Side-chain changes in an antibody against Immunity protein 8

The starting design was an antibody Fv modelled against Immunity protein 8 from Psychrobacter, with its heavy-chain loops lying across the target's strands and neighboring loops. All structures were computed, and each change in binding reflects how a prediction model rated the interface, not a measurement.

Target sequence: MSIQYISFEDHQSFDGFEFRGGDYFDLNVNLTLGDEKGGDNFYFYITNDYDSSCDEIVIEDYEIYFRKKGVFVMKCFDKQILLDFIKSLIKDKGNNQNPSEVSTDLSEYFHWEFDNYVPYKD

Starting design: VH: EVQLVESGGGLVQPGRSLRLSCTASGFTFGWRWMDWVRQAPGKGLEWVAEIKNNPDGGHTEYAESVKGRFTISRDDSKSIVYLQMNSLRTEDTALYYCTRAKILYGLKGDNGLMNVWGKGTTVTVSS VL: DIQMTQSPSSVSASVGDRVTITCRASQSISNLLNWYQQKPGKAPKLLIYKTNRLHSGVPSRFSGSGSGTDFTLTISSLQPEDFASYFCQQGYSSPLTFGGGTKVEME

This is the structural model for those sequences.
């Protein structure tokens, strides 16, 4: 399972995004994770609005904090750090599991398109 | 590229019903909260209703002035949000805007701010 | 419900003037205050969110400040395209509420 697509909402491309050295950012991120058989869609929010009382490090090597499902904090935005964090999280959750179980585990961190899915029979 | 197109407005008598539709394009509709905001002629803005996306529970909220009479709903397969307006009153006369929320998840609550607006559809309730 | 009191209701100004618009909430809304601009016959546009954060494409002559209950929108040097109505909106709790608006018009 790998990153197939990543973008910011209302932005044409992730690679084309340029963060000006400003005081704040509030980014909605669309993420597609999968393999050659298909992918699942996720989304999450990143801000630099850090609060030490509730924001916690997820992976020690990355200064990316977890606030709650779908919400992360980076004190300084860096595209490569974000990408490396996502890859690390996929690797940490993807070991010894089939793809559907990996997406379910990742849903504890990201909003997953099948979150709260209840089959509708009508 | 990002567009919201409202339809279904018109002239109706008090006590009647009307259904507004808003067709969205150019973004991932299923990730977004959607709102209706209205503006009476020559007046300010009044928030009417909001529907959250399914990942956030699909919950609806209403202004007190419309609660019990209006129902917001969504069809993610068609990228459409609806506003069913029942028991219409003359004070419901307004231009109705469809809006897309940018969701800012904060420490003291989540903030839906309306970063994309349609052109609106006019509802006139007159005897 | 959180009431938003916006003042003044209108202001007459000339190009180049500094214009200040205030918005007061009936209770603390932290920094969850947004500002919208509406030109005649057009839909509103997001201008500032979370008190002082400029939306994409908004000129730096616009700025916001405040916290808690008292908020200010400032236009540092009014331009011809800035003659419009301005609305504050709290995003702290449902129901979402707008201020009554401020019309900025040519003197």
């Amino acid at each position: 399972m790998s990153i197939q697509y990543i973008s910011f909402e209302d932005h044409q491309s992730f690679d084309g995004f340029e963060f000006r050295g400003g005081d704040y950012f509030d980014l909605n991120v669309n993420l597609t994770l999968g393999d050659e058989k298909g992918g699942d869609n996720f989304y999450f929010y990143i801000t630099n609005d850090y609060d030490s009382s509730c924001d916690e490090i997820v992976i020690e090597d990355y200064e990316i904090y977890f606030r709650k499902k779908g919400v992360f904090v980076m004190k300084c935005f860096d595209k490569q750090i974000l990408l490396d964090f996502i890859k690390s999280l996929i690797k940490d959750k993807g070991n010894n599991q089939n793809p559907s179980e990996v997406s379910t585990d990742l849903s504890e961190y990201f909003h997953w398109e099948f979150d709260n899915y209840v089959p509708y029979k009508d | 590229e990002v567009q919201l197109v409202e339809s279904g407005g018109g002239l109706v008598q008090p006590g009647r019903s009307l259904r507004l539709s808003c067709t969205a394009s150019g973004f991932t509709f299923g990730w977004r909260w959607m709102d209706w905001v209205r503006q009476a002629p020559g007046k300010g803005l009044e928030w009417v209703a909001e529907i959250k996306n399914n990942p956030d529970g699909g919950h609806t909220e209403y202004a007190e002035s419309v609660k019990g009479r209006f129902t917001i709903s969504r069809d993610d397969s068609k990228s459409i949000v609806y506003l069913q307006m029942n028991s219409l009153r003359t004070e419901d006369t307004a231009l109705y805007y469809c809006t897309r929320a940018k969701i800012l998840y904060g420490l003291k609550g989540d903030n839906g701010l309306m970063n994309v607006w349609g052109k609106g559809t006019t509802v006139t309730v007159s005897s | 419900d959180i009431q938003m009191t916006q003042s003044p209701s209108s202001v007459s100004a000339s190009v180049g003037d500094r214009v200040t618009i205030t918005c007061r909430a009936s209770q603390s809304i932290s920094n969850l205050l947004n500002w919208y601009q509406q030109k005649p016959g057009k839909a509103p546009k997001l201008l500032i969110y979370k008190t002082n954060r400029l939306h994409s494409g908004v000129p730096s002559r616009f700025s916001g400040s405040g916290s808690g209950t008292d908020f200010t929108l400032t236009i540092s040097s009014l331009q011809p395209e800035d003659f419009a109505s301005y609305f504050c909106q709290q995003g702290y709790s449902s129901p979402l509420t707008f201020g009554g608006g401020t019309k900025v018009e040519m003197e």

Residues are numbered sequentially along each chain. In the heavy chain, Trp31 of CDR-H1 rested on the target around Tyr43, as did Pro55 of CDR-H2. CDR-H3 stretched from target Glu9 and Asp10, past Asp26 and Tyr45, to Arg67 and Lys68. Light-chain Tyr49, Lys50 and Arg53 gathered around target Asp26. Each round was built on, and compared with, the best design so far, called the working design.

1. On changing heavy-chain asparagine 115 to isoleucine, predicted binding suffered severely. Asn115, in CDR-H3, had formed a hydrogen bond with target Asp10, and the variant could not be placed reliably. Isoleucine has no side-chain donor to offer a carboxylate, which may explain the loss. Asparagine was kept.

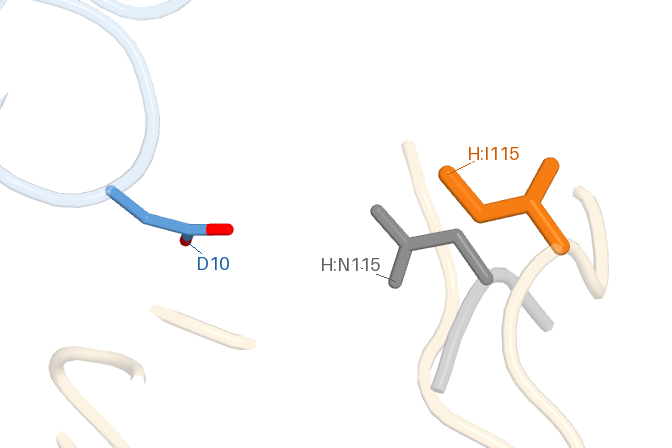
Heavy-chain asparagine 115 to isoleucine beside target Asp10, with the old side chain gray, the new one orange and the target blue. These views use one predicted model apiece and draw its polar contacts as dashes; only those that persist from model to model count as bonds in the text.

2. The heavy-chain aspartate 110 to glutamate variant showed essentially unchanged predicted binding. The longer acid kept the CDR-H3 salt bridge to target Lys68 and also lay against that lysine. The pose shifted, however, adding hydrogen bonds to target Tyr24 and Tyr43 while costing light-chain bonds to target Asp26. Gains and losses apparently cancelled, and aspartate stayed.

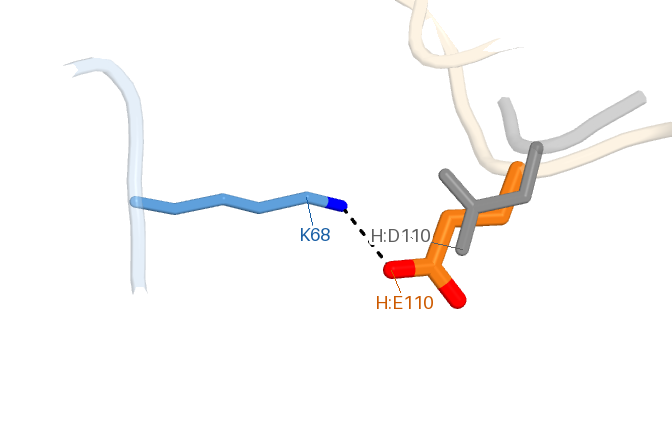
Heavy-chain aspartate 110 to glutamate, with target Lys68.

3. Taken alone, heavy-chain leucine 104 to glycine was predicted to make binding far weaker. Leu104, in CDR-H3, had leaned on target Asp26, and the variant found no dependable pose. Removing the side chain may have left the loop too flexible to hold its shape. The working design stood.

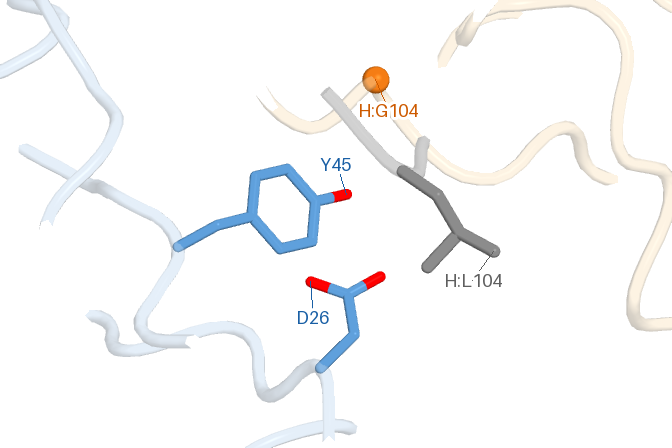
Heavy-chain leucine 104 to glycine, with target Asp26 and Tyr45.

4. Were heavy-chain leucine 104 changed to arginine, recognition was expected to deteriorate sharply. Although leucine's partner, target Asp26, was acidic, no convincing complex emerged. Arginine was perhaps too long for a spot already ringed by the antibody's basic residues, and it was not adopted.

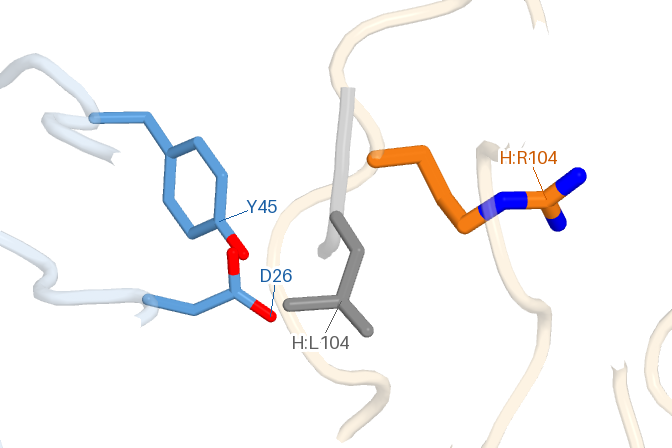
Heavy-chain leucine 104 to arginine, with target Asp26 and Tyr45.

5. As for heavy-chain tryptophan 31 to lysine, modelled binding suffered greatly. The indole had covered target Asn41, Phe42, Tyr43, Trp112 and Glu113, whereas the variant had no reliable placement. A slender, charged chain probably could not replace a flat ring on this largely aromatic patch. The change was dropped.

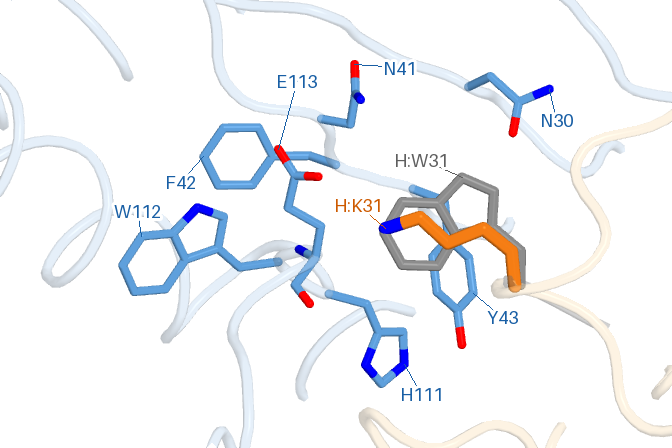
Heavy-chain tryptophan 31 to lysine, laid onto the earlier pose, with target residues including Phe42, Tyr43 and Trp112.

6. The heavy-chain glycine 57 to asparagine variant showed about the same computed binding. Gly57, in CDR-H2, had only grazed target Asn116, and asparagine found no lasting partner. The position seemed too peripheral for the amide to matter, and glycine remained.

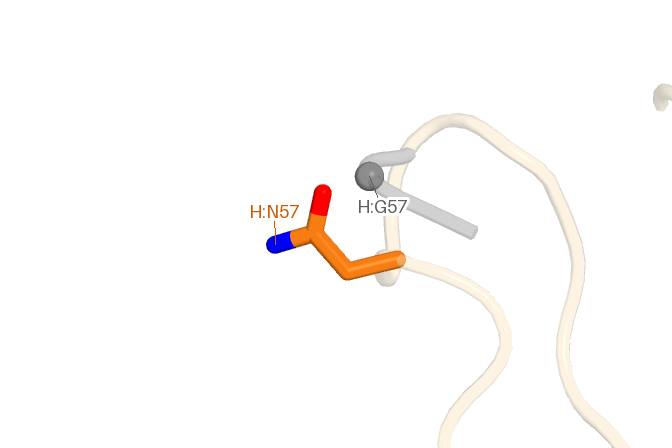
Heavy-chain glycine 57 to asparagine, with no target residue near enough to draw.

7. By itself, heavy-chain arginine 32 to histidine was predicted to tighten binding. Arg32, in CDR-H1, had formed a salt bridge with target Glu9. Histidine still lay against Glu9 but made a hydrogen bond instead, and neighboring heavy-chain Trp31 gained one to target Asn30. The compact ring may have seated the loop better, outweighing the lost ion pair. His32 entered the working design.

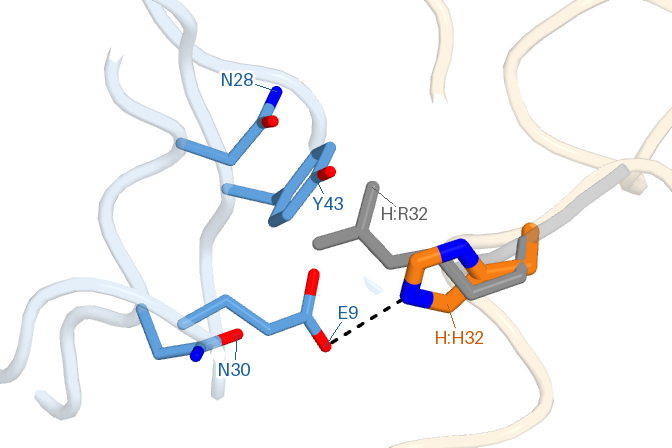
Heavy-chain arginine 32 to histidine, with target Glu9, Asn28, Asn30 and Tyr43.

8. Were heavy-chain arginine 100 changed to glutamate, recognition was predicted to fall steeply. Arg100, at the base of CDR-H3, had made a salt bridge with target Asp10, and the variant lacked a credible pose. Reversing the charge presumably set one acid against another. Arginine was retained.

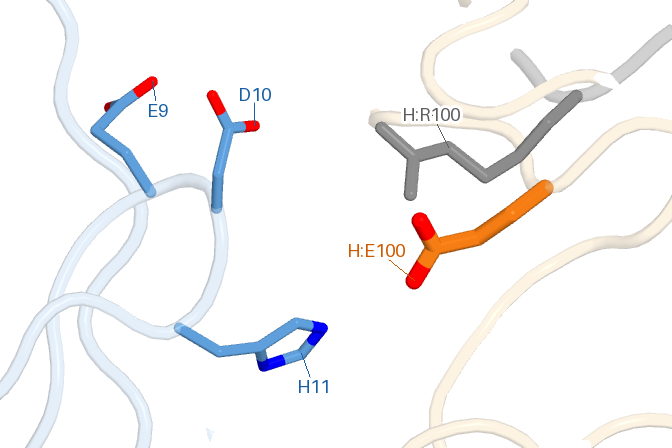
Heavy-chain arginine 100 to glutamate, with target Glu9, Asp10 and His11.

9. On changing heavy-chain leucine 104 to threonine, predicted binding improved. Leucine had by now been resting on target Asp26 and Tyr45, while threonine merely brushed Tyr45, so the contacts did not explain the gain. A short, branched side chain might restrain the loop as glycine could not, without the bulk of leucine or arginine. Thr104 was carried forward.

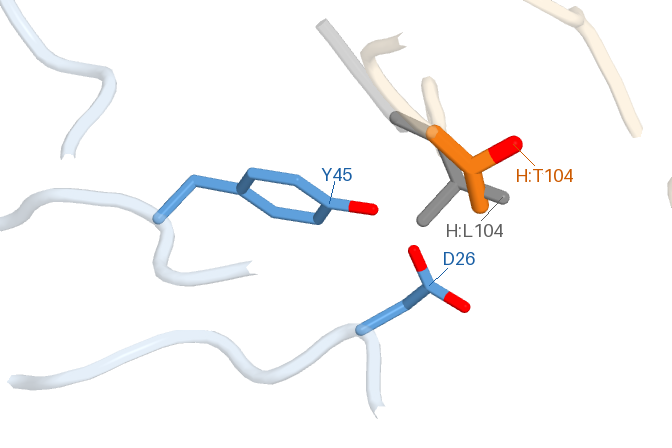
Heavy-chain leucine 104 to threonine, with target Asp26 and Tyr45.

10. The light-chain arginine 53 to tyrosine variant showed little difference in modelled binding. This CDR-L2 position stayed against target Tyr24 but lost its salt bridge to Asp26. Light-chain Tyr49 also left that aspartate, while heavy-chain Thr104 and Tyr105 picked it up, perhaps in compensation. The working design kept arginine.

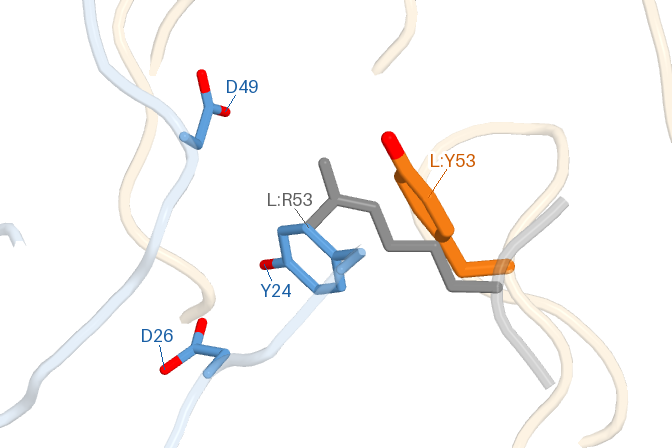
Light-chain arginine 53 to tyrosine, with target Tyr24, Asp26 and Asp49.

11. Taken alone, light-chain tyrosine 49 to asparagine was expected to weaken binding. The framework tyrosine had lain against target Asp26 and donated a hydrogen bond to it, whereas asparagine only skimmed target Tyr24. Light-chain Arg53 and Leu54 also lost their bonds to those two residues. Asparagine seemed too short to support this edge, despite new heavy-chain contacts with Asp26, and tyrosine stayed.

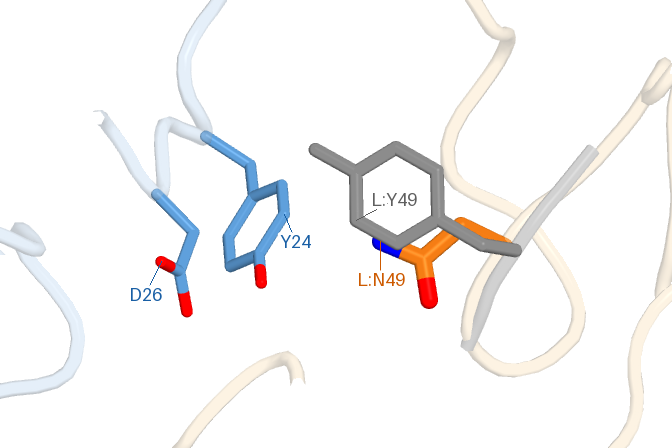
Light-chain tyrosine 49 to asparagine, with target Tyr24 and Asp26.

12. Were heavy-chain asparagine 54 changed to lysine, recognition was predicted to continue much as before. Both residues made a backbone hydrogen bond from CDR-H2 to target Asn116, which probably explained the tolerance. An added salt bridge between light-chain Lys50 and target Asp49 brought no clear benefit, and asparagine remained.

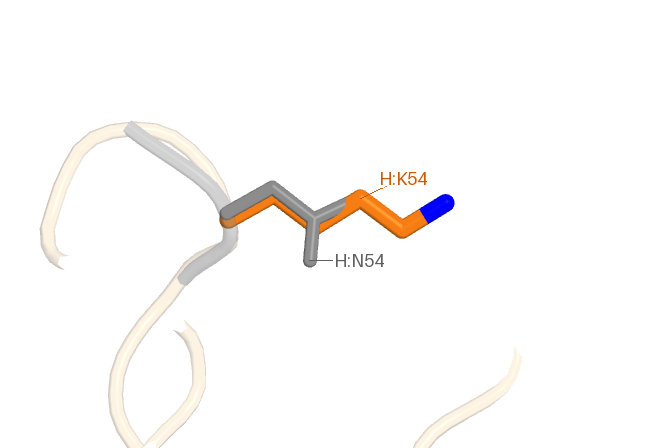
Heavy-chain asparagine 54 to lysine, with no target residue close enough to show.

13. As for heavy-chain arginine 100 to asparagine, computed binding suffered badly. Where arginine had paired with target Asp10, the short, neutral amide yielded no trustworthy complex. Polarity alone appeared insufficient, and the change was set aside.

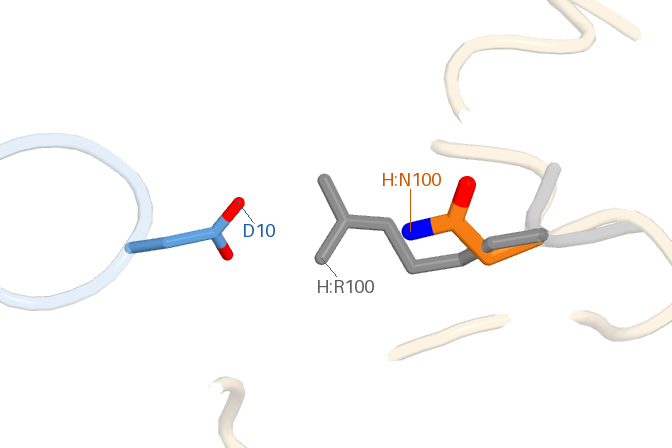
Heavy-chain arginine 100 to asparagine, laid onto the earlier pose beside target Asp10.

14. The heavy-chain arginine 100 to leucine variant showed far poorer predicted binding. Leucine could not form the salt bridge to target Asp10, and the pose was again uncertain. Acidic, polar and hydrophobic replacements had all fared alike, suggesting a need for arginine's charge, its reach or both. Arg100 stayed.

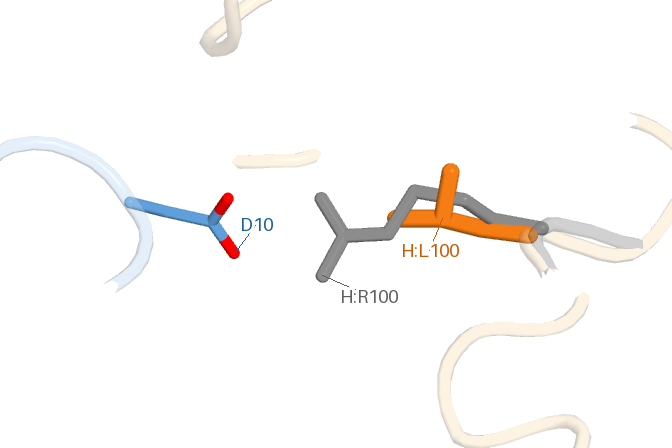
Heavy-chain arginine 100 to leucine, laid onto the earlier pose beside target Asp10.

15. By itself, heavy-chain glycine 106 to tryptophan was predicted to make binding much weaker. Gly106, in CDR-H3, had made glancing contact with target Asp49 and Arg67, and the variant could not be positioned with confidence. There was probably no room for an indole, or the turn needed glycine's backbone freedom. Glycine was kept.

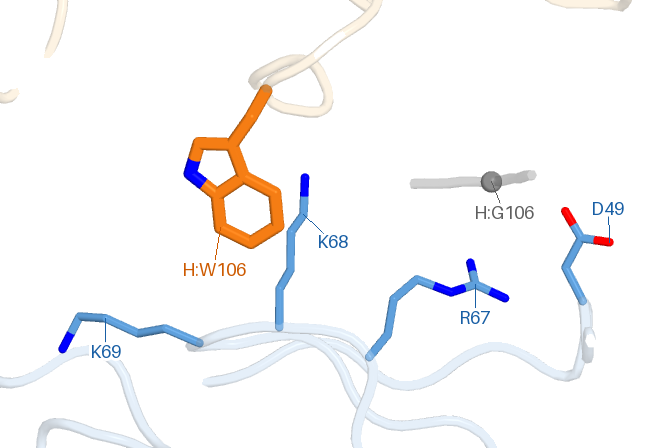
Heavy-chain glycine 106 to tryptophan, laid onto the earlier pose, with target Asp49, Arg67, Lys68 and Lys69.

16. Were heavy-chain proline 55 changed to lysine, recognition was expected to deteriorate. Lysine preserved the contact with target Tyr43 and the backbone hydrogen bond to Asn116, and also reached His111. Heavy-chain Asn54, however, lost its own bond to target Asn116. Proline's rigid ring may have kept that neighbor aligned, and it remained in the working design.

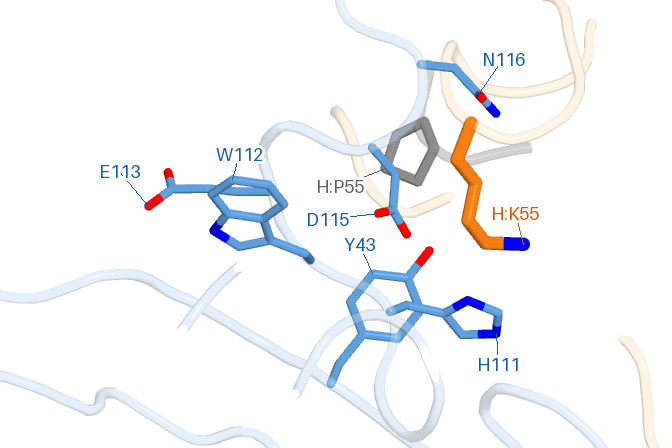
Heavy-chain proline 55 to lysine, with target residues including Tyr43, His111 and Asn116.

17. On changing heavy-chain threonine 28 to glutamine, tryptophan 31 to phenylalanine and lysine 102 to arginine together, predicted binding improved. In CDR-H1, Gln28 gave up threonine's hydrogen bond to target His11 and scarcely reached Asn41, while Phe31 covered target Asn41, Phe42, Tyr43 and Glu113 as tryptophan had. In CDR-H3, Arg102 kept lysine's salt bridge to target Glu9 and hydrogen bond to the Asp26 backbone, and added packing against Tyr45, as suits a flat guanidinium group. Heavy-chain Asn54 and Pro55 gained contacts along target Asp115 to Tyr117, although heavy-chain Tyr105 lost a backbone hydrogen bond to target Tyr45. No single change could be credited, and all three were kept.

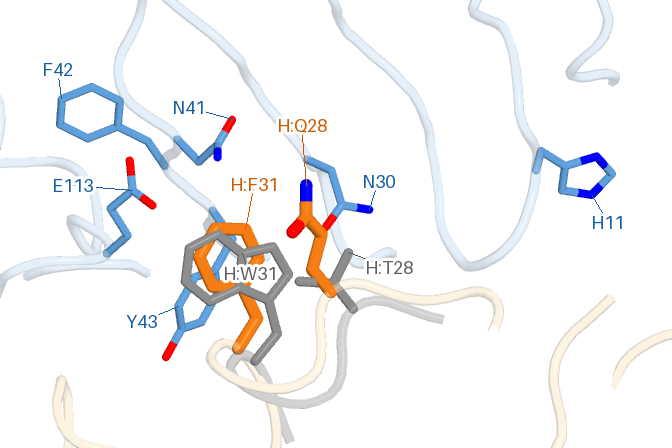
Heavy-chain tryptophan 31 to phenylalanine and threonine 28 to glutamine, with target residues including His11, Asn41, Phe42 and Tyr43.

The best design was that of round 17, predicted to bind far better than the start. It carried heavy-chain Gln28, Phe31, His32, Arg102 and Thr104, with the light chain unaltered.

Final design: VH: EVQLVESGGGLVQPGRSLRLSCTASGFQFGFHWMDWVRQAPGKGLEWVAEIKNNPDGGHTEYAESVKGRFTISRDDSKSIVYLQMNSLRTEDTALYYCTRARITYGLKGDNGLMNVWGKGTTVTVSS VL: DIQMTQSPSSVSASVGDRVTITCRASQSISNLLNWYQQKPGKAPKLLIYKTNRLHSGVPSRFSGSGSGTDFTLTISSLQPEDFASYFCQQGYSSPLTFGGGTKVEME

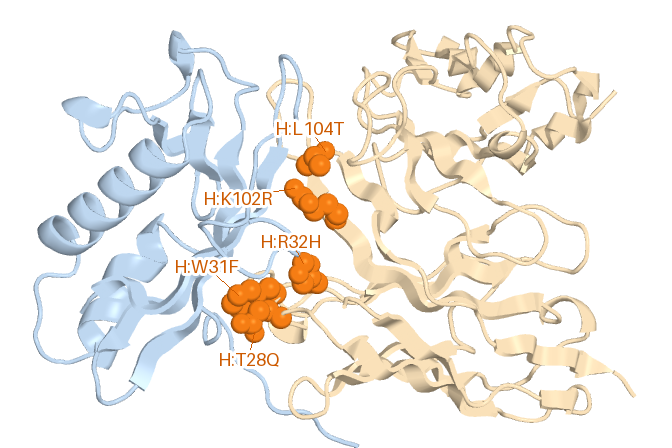
The final complex, with the target pale blue, the antibody pale orange and side chains that differ from the start as orange spheres.

Overall, the predictions favored a binder that met the target's acids with well-placed basic or hydrogen-bonding groups. Heavy-chain Arg100 and Asn115 suited target Asp10, heavy-chain His32 and Arg102 suited the region of target Glu9, and light-chain Tyr49 held target Asp26. Around target Tyr43 they favored rings, namely an aromatic residue at heavy-chain position 31 and proline at 55. Within CDR-H3 they preferred compact threonine at 104 and glycine at 106, next to Tyr105 and Leu107, which packed broadly but were never varied. Heavy-chain positions 54, 57 and 110 and light-chain position 53 each tolerated the one substitute tried.

The changes to avoid, by these predictions, were replacing heavy-chain Arg100, shortening light-chain Tyr49, and giving the heavy chain lysine at 31 or 55, glycine or arginine at 104, a bulky residue at 106 or a hydrophobic one at 115. Although the site was acidic, no change that added a positive charge improved predicted binding, so fit appeared to matter at least as much as charge.